Student: The target is a DUF6228 family protein from Pseudomonadaceae: MFAIHSTESGNTLIFDDVQGDYFSVCFSSSAQSVKREVWAYTDAYGLANLFEYLASHELPWQTSEKWESIEGEFMLEATCNYRGIVNFKVSISNLGITEPWKFEGNICTELGQLPALAKSARQFFGVSAG

The starting binder is an antibody Fv: VH: QVQLQESGPGLVKPSETLSLTCTVSGFSVSDYASHWVRQAPGKGLEWLGVIGLSGRTNYNTPFTSRLTISVDTSKNQFSLKLSSVTAADTAVYYCARSLDHTLDHWGQGTLVTVSS VL: EIVLTQSPDFQSVTPKEKVTITCRASQSVSKYLHWYQQKPDQSPKLLIKHATELVSGIPSRFSGSGSGTDFTLTINSLEAEDAATYYCQQQFSMPLTFGQGTKLEIK

This is the structural model for those sequences.
């Protein structure tokens, strides 16, 4: 299990249940919980690499950094303000069913938390440092 | 309503490049993964490759050196280029999308014959 | 790569009979096994997704069962329009692979 806990709220984003080219993602708040199986092929290490890249920043950055599943059912986008507050914008959807749905939420953390998140992501996705 | 339509030359000479375009309507190519699949006459289905929303590609192993899949979001199209073709590349070529982890919509297919 | 082996390759059946087609995977594909129908000179049509989920608009006489390595497509009361070739396909692990197909003909 790999989890992002908001430093601003009770919001969480949990990654779990790696099977084949898939993992499970769950966004939770006090009001709701949204879960989706995510097809991570062709970029099984992409989230681990994203967190590694984010953690390389000692100072706030100006760009928007994101990872997107190949079918778009999950997107994670990281931005950082000048105070070193990192926002993860989370998009989760299922557009391939009879009653399609979309969800968008946010989880905040701090620059100082990124090294620990990168370590946890690397271990969860099974990526060697490199 | 979702529709995919293959277009391109039906006849290609050996050693040349097979080039096809899939035109999509009813959804944007930026909202799903785009696939190419082929079927040689009288044979089964063979997956060729995929391009995702971010432009990342993956190709079935036999095709990694010859296949290019690309997307043009402004025209709502994606394309196939298969270089150095031989008679073994003669097939019906299908474009397809994947959403909810399935190939849920397919084009009607176009026959490409590789012949002198 | 994951090999899918269908059985039978061919079956000639009488209308209103129950038809069963099997698909065996060389390793577990969990629930990521789909069934397609292909009529002559047509593209494949998705019937069943994720082993058991009937796609909207597909007749209820079609059903799917199984998980892991052993899967079954069932047509409970065959109709003449069901004459086609049926393929299983896995999307658990790349590359995507298809079974060799099962051709159904109506007597």
């Amino acid at each position: 299990m790999f989890a992002i806990h908001s430093t601003e709220s009770g919001n969480t984003l949990i990654f779990d249940d790696v099977q084949g080219d898939y993992f499970s993602v769950c966004f939770s708040s006090s009001a709701q919980s949204v879960k989706r199986e995510v097809w991570a092929y062709t970029d099984a290490y992409g989230l681990a690499n994203l967190f590694e890249y984010l953690a390389s920043h000692e100072l706030p950055w100006q760009t928007s950094e994101k990872w997107e599943s190949i079918e778009g059912e999950f997107m994670l986008e990281a931005t950082c303000n000048y105070r070193g507050i990192v926002n993860f914008k989370v998009s989760i959807s299922n557009l391939g069913i009879t009653e399609p749905w979309k969800f968008e939420g946010n989880i905040c953390t701090e620059l100082g938390q990124l090294p620990a998140l990168a370590k946890s992501a690397r271990q969860f996705f099974g990526v060697s440092a490199g | 309503q979702v529709q995919l339509q293959e277009s391109g030359p039906g006849l290609v000479k050996p050693s040349e490049t097979l080039s096809l375009t899939c035109t999509v309507s009813g959804f944007s190519v930026s909202d799903y993964a785009s696939h190419w699949v082929r079927q040689a006459p009288g044979k089964g289905l063979e997956w060729l490759g995929v391009i995702g929303l971010s432009g990342r590609t993956n190709y079935n192993t036999p095709f990694t050196s010859r296949l290019t899949i690309s997307v043009d979001t402004s025209k709502n199209q994606f394309s196939l280029k298969l270089s150095s073709v031989t008679a073994a590349d003669t097939a019906v070529y299908y474009c397809a999308r994947s959403l909810d982890h399935t190939l849920d919509h397919w084009g009607q297919g176009t026959l490409v014959t590789v012949s002198s | 790569e994951i090999v899918l082996t269908q059985s039978p390759d061919f079956q000639s059946v009488t209308p209103k009979e129950k038809v069963t087609i099997t698909c065996r995977a060389s390793q577990s594909v969990s629930k990521y096994l789909h069934w397609y129908q292909q009529k002559p000179d047509q593209s494949p049509k998705l019937l069943i997704k994720h082993a058991t989920e009937l796609v909207s608009g597909i007749p209820s006489r079609f059903s799917g069962s199984g998980s892991g390595t052993d899967f079954t497509l069932t047509i409970n009361s065959l109709e003449a329009e069901d004459a086609a070739t049926y393929y299983c396909q896995q999307q658990f692990s790349m590359p995507l692979t298809f079974g060799q197909g099962t051709k159904l003909e109506i007597k």

Where do they meet?

Tutor: Every structure and effect on binding here is computed, not measured. Numbering runs sequentially along each chain rather than following an antibody scheme.

The target offers aromatic surface at Tyr22, Trp39 and Tyr41, beside an acidic stretch carrying Glu68, Glu71 and Glu73 around hydrophobic Ile70. CDR-H2 lies along that stretch, while CDR-H3 sets heavy His101 among target Tyr22, Glu37 and Trp39. CDR-L3 covers the target's Gln19 to Asp21 loop and also reaches the aromatics.

Student: Should heavy Ser98→Lys/light Ser56→Ile be considered a gain-of-binding mutant?

Tutor: No, it is predicted to lose binding, so the start remains the working design. In CDR-H3, heavy Ser98 hydrogen-bonds to target Glu71. Lysine makes a salt bridge there and leans on target Trp39, but heavy His35 loses Trp39 and heavy Ala33 loses target Ile70. The longer side chain may crowd its neighbours, though its effect is not isolated. Light residue 56, in CDR-L2, only grazes target Thr98 either way.

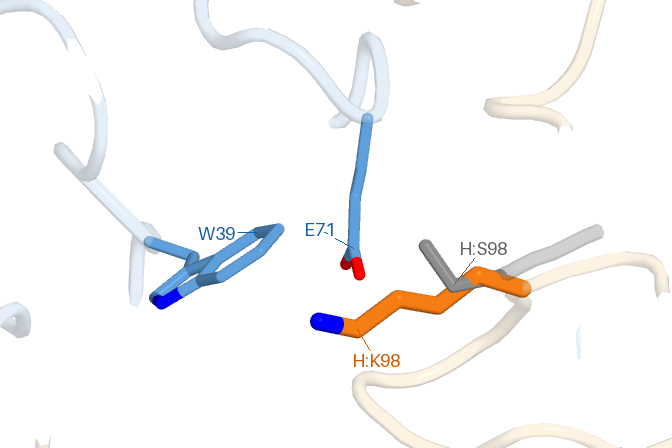
Heavy Ser98→Lys near target Trp39 and Glu71, with the old side chain gray, the new one orange and target residues blue. Throughout, dashed lines are the polar contacts of just the one model drawn; the text goes by what most predictions agree on, which may be fewer bonds.

Student: How would you rate heavy Leu53→Tyr for affinity: positive, negative or null?

Tutor: Positive, by prediction, and it becomes the working design. In CDR-H2, leucine rests against target Glu68, Glu71 and Gly72, with a backbone hydrogen bond to Ile70. Tyrosine concentrates on Glu68, both packing and hydrogen-bonding. A hydroxyl may suit this acidic edge, although contacts also shift around heavy His101.

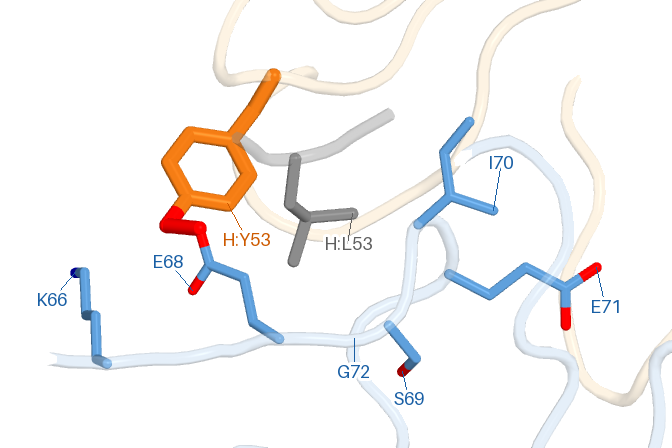
Heavy Leu53→Tyr beside target Glu68, Ile70, Glu71 and Gly72.

Student: Could you help me understand how heavy Ser54→Asn affects recognition of the target?

Tutor: Predicted recognition looks essentially the same, so serine stays. This CDR-H2 serine hardly reaches target Glu68, whereas asparagine packs against it and hydrogen-bonds to its backbone. The new bond may only repay the cost of shedding water.

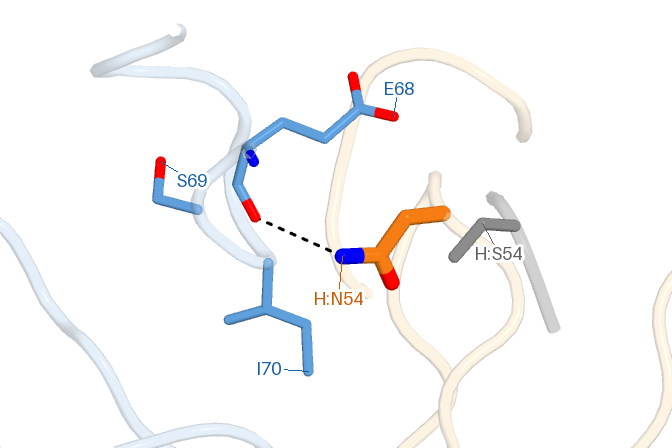
Heavy Ser54→Asn with target Glu68, Ser69 and Ile70.

Student: Does heavy Tyr32→Gly/heavy Arg56→Ile count as a gain of binding?

Tutor: Yes, it gains binding in the model, and both substitutions carry forward. In CDR-H1, heavy Tyr32 only brushes target Ile70, Glu71 and Leu95, and glycine stays marginally near Ile70 and Glu71. In CDR-H2, heavy Arg56 gives up a salt bridge to target Asp43 for isoleucine's faint contact with Asp43 and Ile70. That bridge appears dispensable, but this mutant alone cannot show which substitution helps.

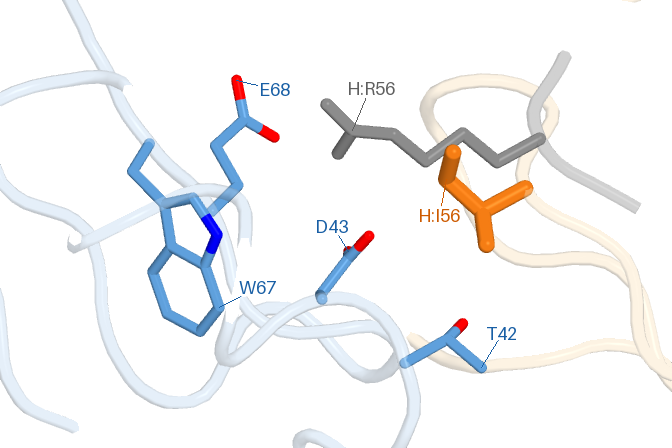
Heavy Arg56→Ile near target Thr42, Asp43 and Glu68.

Student: Is the reversal, heavy Gly32→Tyr, positive, negative or null for affinity?

Tutor: Negative, the prediction says, so glycine stays. Tyrosine again only skims target Ile70, Glu71 and Leu95. This isolates a benefit from glycine, though the direct contacts don't explain it. Perhaps its small size or backbone freedom lets the loops settle better.

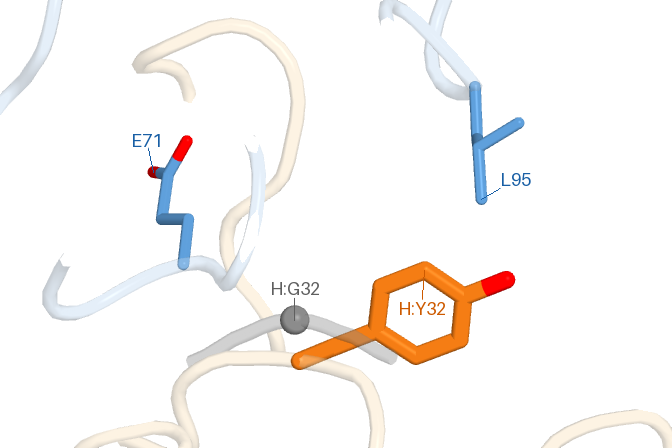
Heavy Gly32→Tyr with target Glu71 and Leu95.

Student: What does light Lys31→Gly/light Ser56→Asp do to recognition?

Tutor: Modelled recognition is about the same, and neither substitution is kept. In CDR-L1, glycine removes the salt bridge to target Glu37, and light Tyr32 loses its hydrogen bond to that glutamate. Meanwhile, light Asp56 packs and hydrogen-bonds with target Thr98. Loss and gain may cancel, or both may matter little.

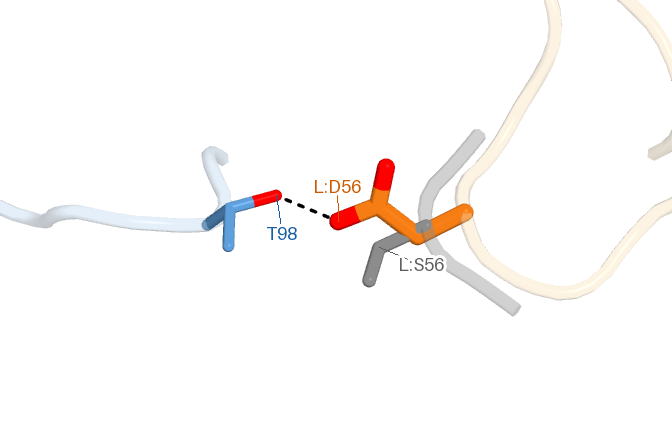
Light Ser56→Asp beside target Thr98.

Student: Should I consider heavy Ile56→Asn a gain-of-binding mutant?

Tutor: No, the expected effect on binding is neutral, and isoleucine remains. Asparagine hydrogen-bonds to target Asp43, which isoleucine scarcely touches. Together with the dispensable arginine, this suggests that a polar partner for Asp43 earns little.

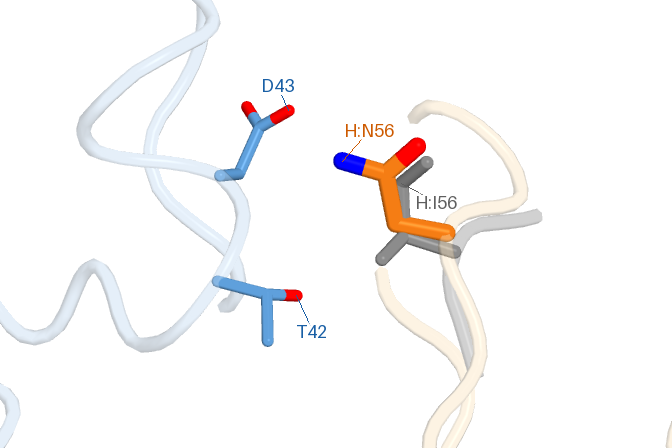
Heavy Ile56→Asn near target Thr42 and Asp43.

Student: How does heavy Tyr53→Pro/light Ser56→Gly rate for affinity?

Tutor: Most likely null, as computed, so the working design stands. Proline reduces tyrosine's packing against target Glu68 to a slight touch on Glu68 and Ile70, and light Gly56 loses serine's faint contact with target Thr98. Unless the substitutions offset each other, tyrosine's advantage over leucine probably involves something besides its hydroxyl.

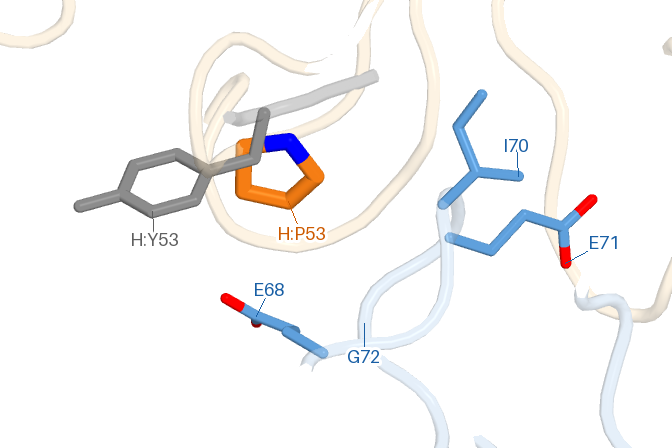
Heavy Tyr53→Pro with target Glu68, Ile70, Glu71 and Gly72.

Student: I wonder how heavy Asp100→Thr/light Ser93→Lys affects recognition.

Tutor: Recognition is predicted to improve, and both join the working design. In CDR-H3, threonine gives up aspartate's salt bridge to target Arg36 and its contacts with Asn94, while keeping the backbone hydrogen bond to Glu71 and the packing against Gly96. In CDR-L3, lysine lies against target Asp21, which serine hardly reaches.

Both substitutions make the binder more positive, which plausibly suits an acidic site. Heavy Tyr53 and heavy Ser54 also engage the acidic stretch more closely. Neither substitution can be credited alone.

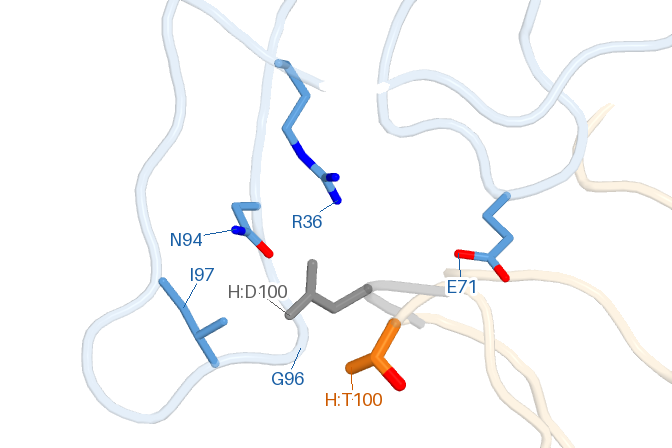
Heavy Asp100→Thr among target Arg36, Glu71, Asn94 and Gly96.

Student: Is light Ser30→His a gain-of-binding mutant?

Tutor: No, it loses binding in the prediction, so serine stays. This CDR-L1 serine hydrogen-bonds to target Gln19, whereas histidine merely rests against it. Farther off, heavy His35 loses target Trp39 and heavy Leu99 loses target Leu95, while other contacts form. The larger ring may sacrifice a well-placed bond and shift how the antibody sits.

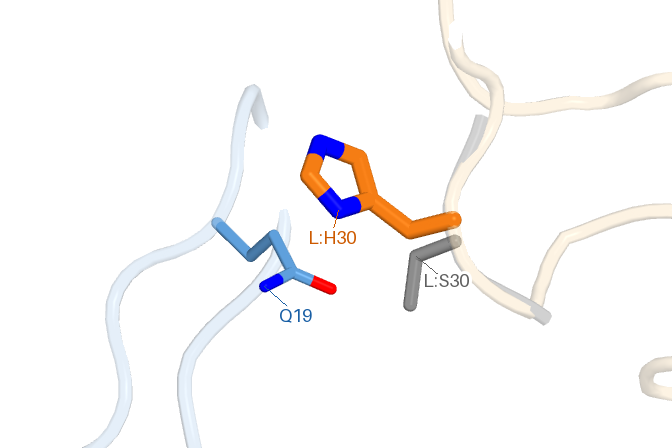
Light Ser30→His beside target Gln19.

Student: Would you rate heavy Gly52→Gln/heavy His101→Tyr positive, negative or null for affinity?

Tutor: Negative, going by the model, and neither is kept. In CDR-H2, glycine has only glancing contact with target Tyr41 and Ile70. Glutamine hydrogen-bonds to Tyr41 and the backbone of target Glu68 and Ser69, but neighbouring heavy Tyr53 loses its hold on target Ile70, Glu71 and Gly72.

Heavy Tyr101 keeps most of histidine's contacts and adds hydrogen bonds to target Arg36 and the Glu37 backbone. I suspect that glutamine displaces its loop, though this pair cannot establish that.

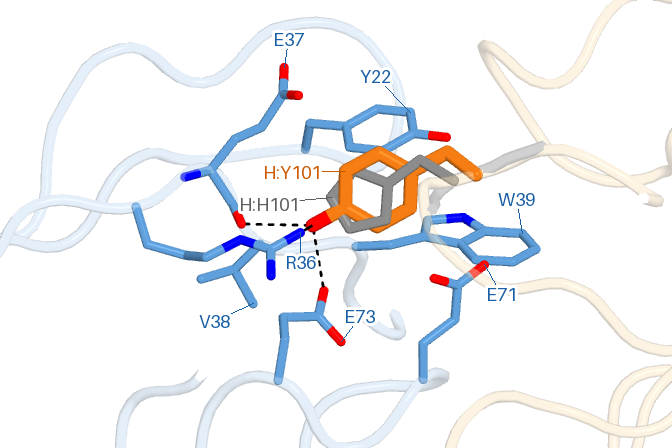
Heavy His101→Tyr among target Tyr22, Arg36, Glu37, Trp39, Glu71 and Glu73.

Student: Help me understand the effect of heavy Gly52→Leu/heavy Ser54→Asn on recognition.

Tutor: Predicted recognition suffers greatly, and the working design is unchanged. Leucine presses against target Ile70, but heavy Ala33 loses that contact, and heavy Asn54 lacks serine's packing against target Glu68. Heavy His35 and heavy Ile56 also stop packing against target Trp39 and Tyr41, respectively. Since heavy Asn54 alone is neutral in an earlier background, bulk at heavy position 52 is the likelier cause.

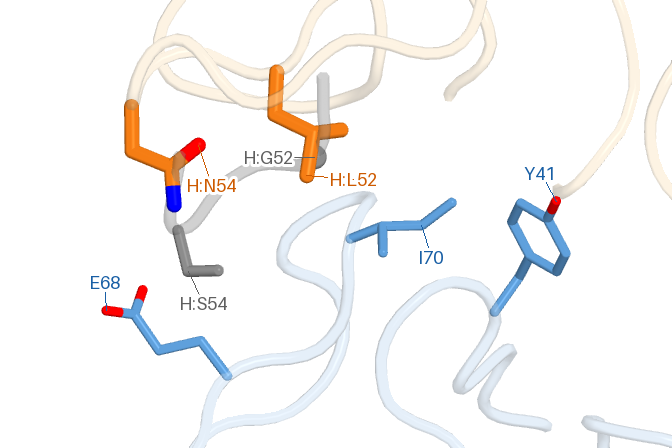
Heavy Gly52→Leu/heavy Ser54→Asn near target Tyr41, Glu68 and Ile70.

Student: Does heavy Tyr53→Ala/heavy His101→Tyr gain binding?

Tutor: No, computed binding is about level, so neither is adopted. Alanine keeps the backbone hydrogen bond to target Ile70 but sheds tyrosine's packing against Glu68, Glu71, Gly72 and Met75. Heavy Tyr101 again sits against target Tyr22 and Trp39 and hydrogen-bonds to Glu73, as histidine does. Either polar ring seems acceptable there, which strengthens the case against heavy Gln52 in the earlier pair.

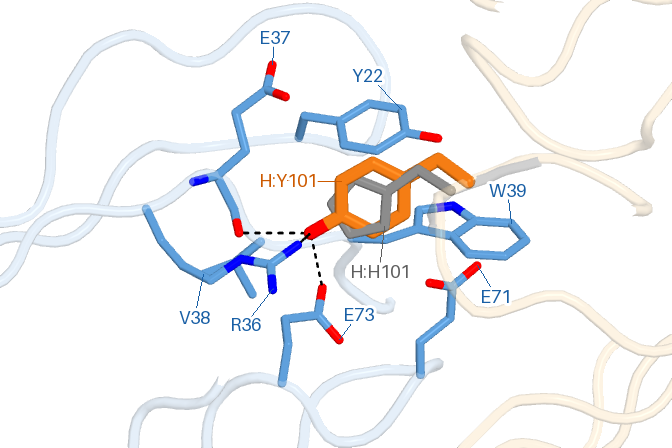
Heavy His101→Tyr with target Tyr22, Arg36, Trp39 and Glu73.

Student: What is your affinity rating for light Leu96→Thr?

Tutor: Negative, as modelled, so leucine stays. This CDR-L3 leucine just touches target Trp39, while threonine has no lasting target contact. Heavy Ser54, Ile56 and Leu99 also lose packing as contacts rearrange. Leucine may support the junction between heavy and light loops in a way that a smaller, polar residue cannot.

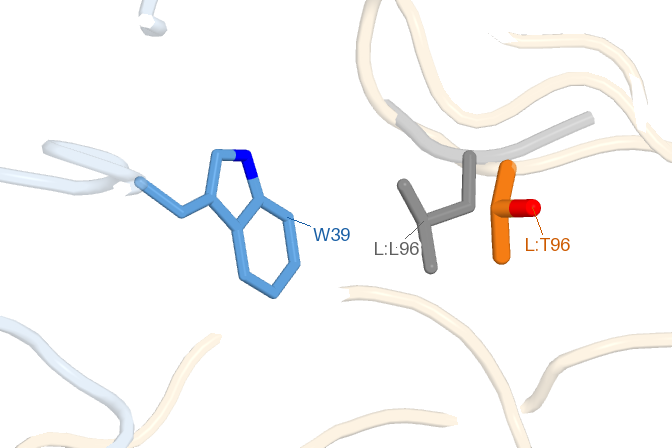
Light Leu96→Thr near target Trp39.

Student: How does heavy Ser98→Arg/light Ser30→Arg affect recognition?

Tutor: Recognition is predicted to suffer severely, and both serines stay. Heavy Ser98 hydrogen-bonds to target Glu71, and light Ser30 to target Gln19. The mutant cannot be placed reliably on the target, so its contacts are unknown. The result fits the earlier setbacks with larger residues at these positions, but the blame cannot be divided.

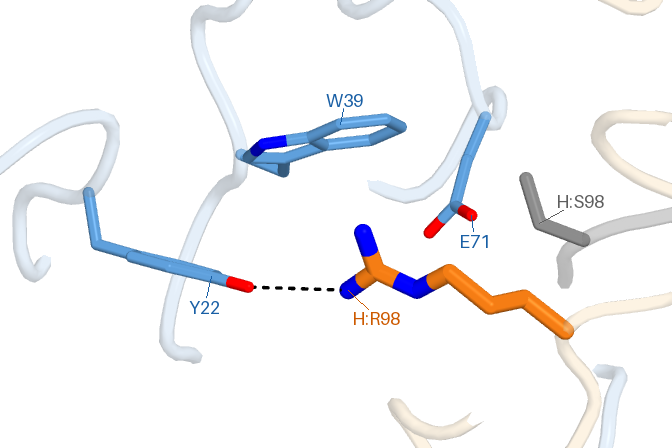
Heavy Ser98→Arg with target Tyr22, Trp39 and Glu71.

Student: Which design comes out best overall?

Tutor: The one carrying heavy Tyr32→Gly/heavy Leu53→Tyr/heavy Arg56→Ile/heavy Asp100→Thr/light Ser93→Lys. Its predicted binding is far better than the start's, and its interface is modelled with confidence.

Its sequence is: VH: QVQLQESGPGLVKPSETLSLTCTVSGFSVSDGASHWVRQAPGKGLEWLGVIGYSGITNYNTPFTSRLTISVDTSKNQFSLKLSSVTAADTAVYYCARSLTHTLDHWGQGTLVTVSS VL: EIVLTQSPDFQSVTPKEKVTITCRASQSVSKYLHWYQQKPDQSPKLLIKHATELVSGIPSRFSGSGSGTDFTLTINSLEAEDAATYYCQQQFKMPLTFGQGTKLEIK

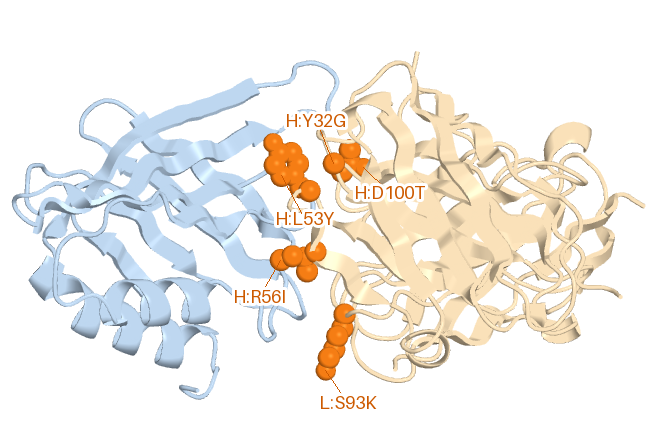
The whole final complex, with the target pale blue, the binder pale orange and side chains that differ from the start as orange spheres.

Student: So what does this target want from a binder?

Tutor: The predictions favor a polar ring at heavy 101, lying against target Tyr22 and Trp39 and hydrogen-bonding to Glu73. Heavy His35, light Gln91 and light Met94 also cover Trp39. Around this core, heavy Leu99 meets target Leu95, light Tyr32 meets target Tyr22, and light Phe92 lies along the target's Gln19 loop, though none of these supporting residues is varied.

They favor glycine at heavy 32 and, apparently, heavy 52, small hydrogen-bonding serines at light 30 and probably heavy 98, and hydrophobic leucine at light 96. Tyrosine beats leucine at heavy 53, although proline and alanine appear tolerated in paired mutants. Heavy 56 accepts isoleucine or asparagine. Neutral heavy Thr100 and positive light Lys93 are favored as a pair.

They argue against bulk at heavy 52, long basic side chains at heavy 98 and larger residues at light 30. An added salt bridge or hydrogen bond is no assurance of better predicted binding, especially when existing packing around target Trp39 and Ile70 is lost.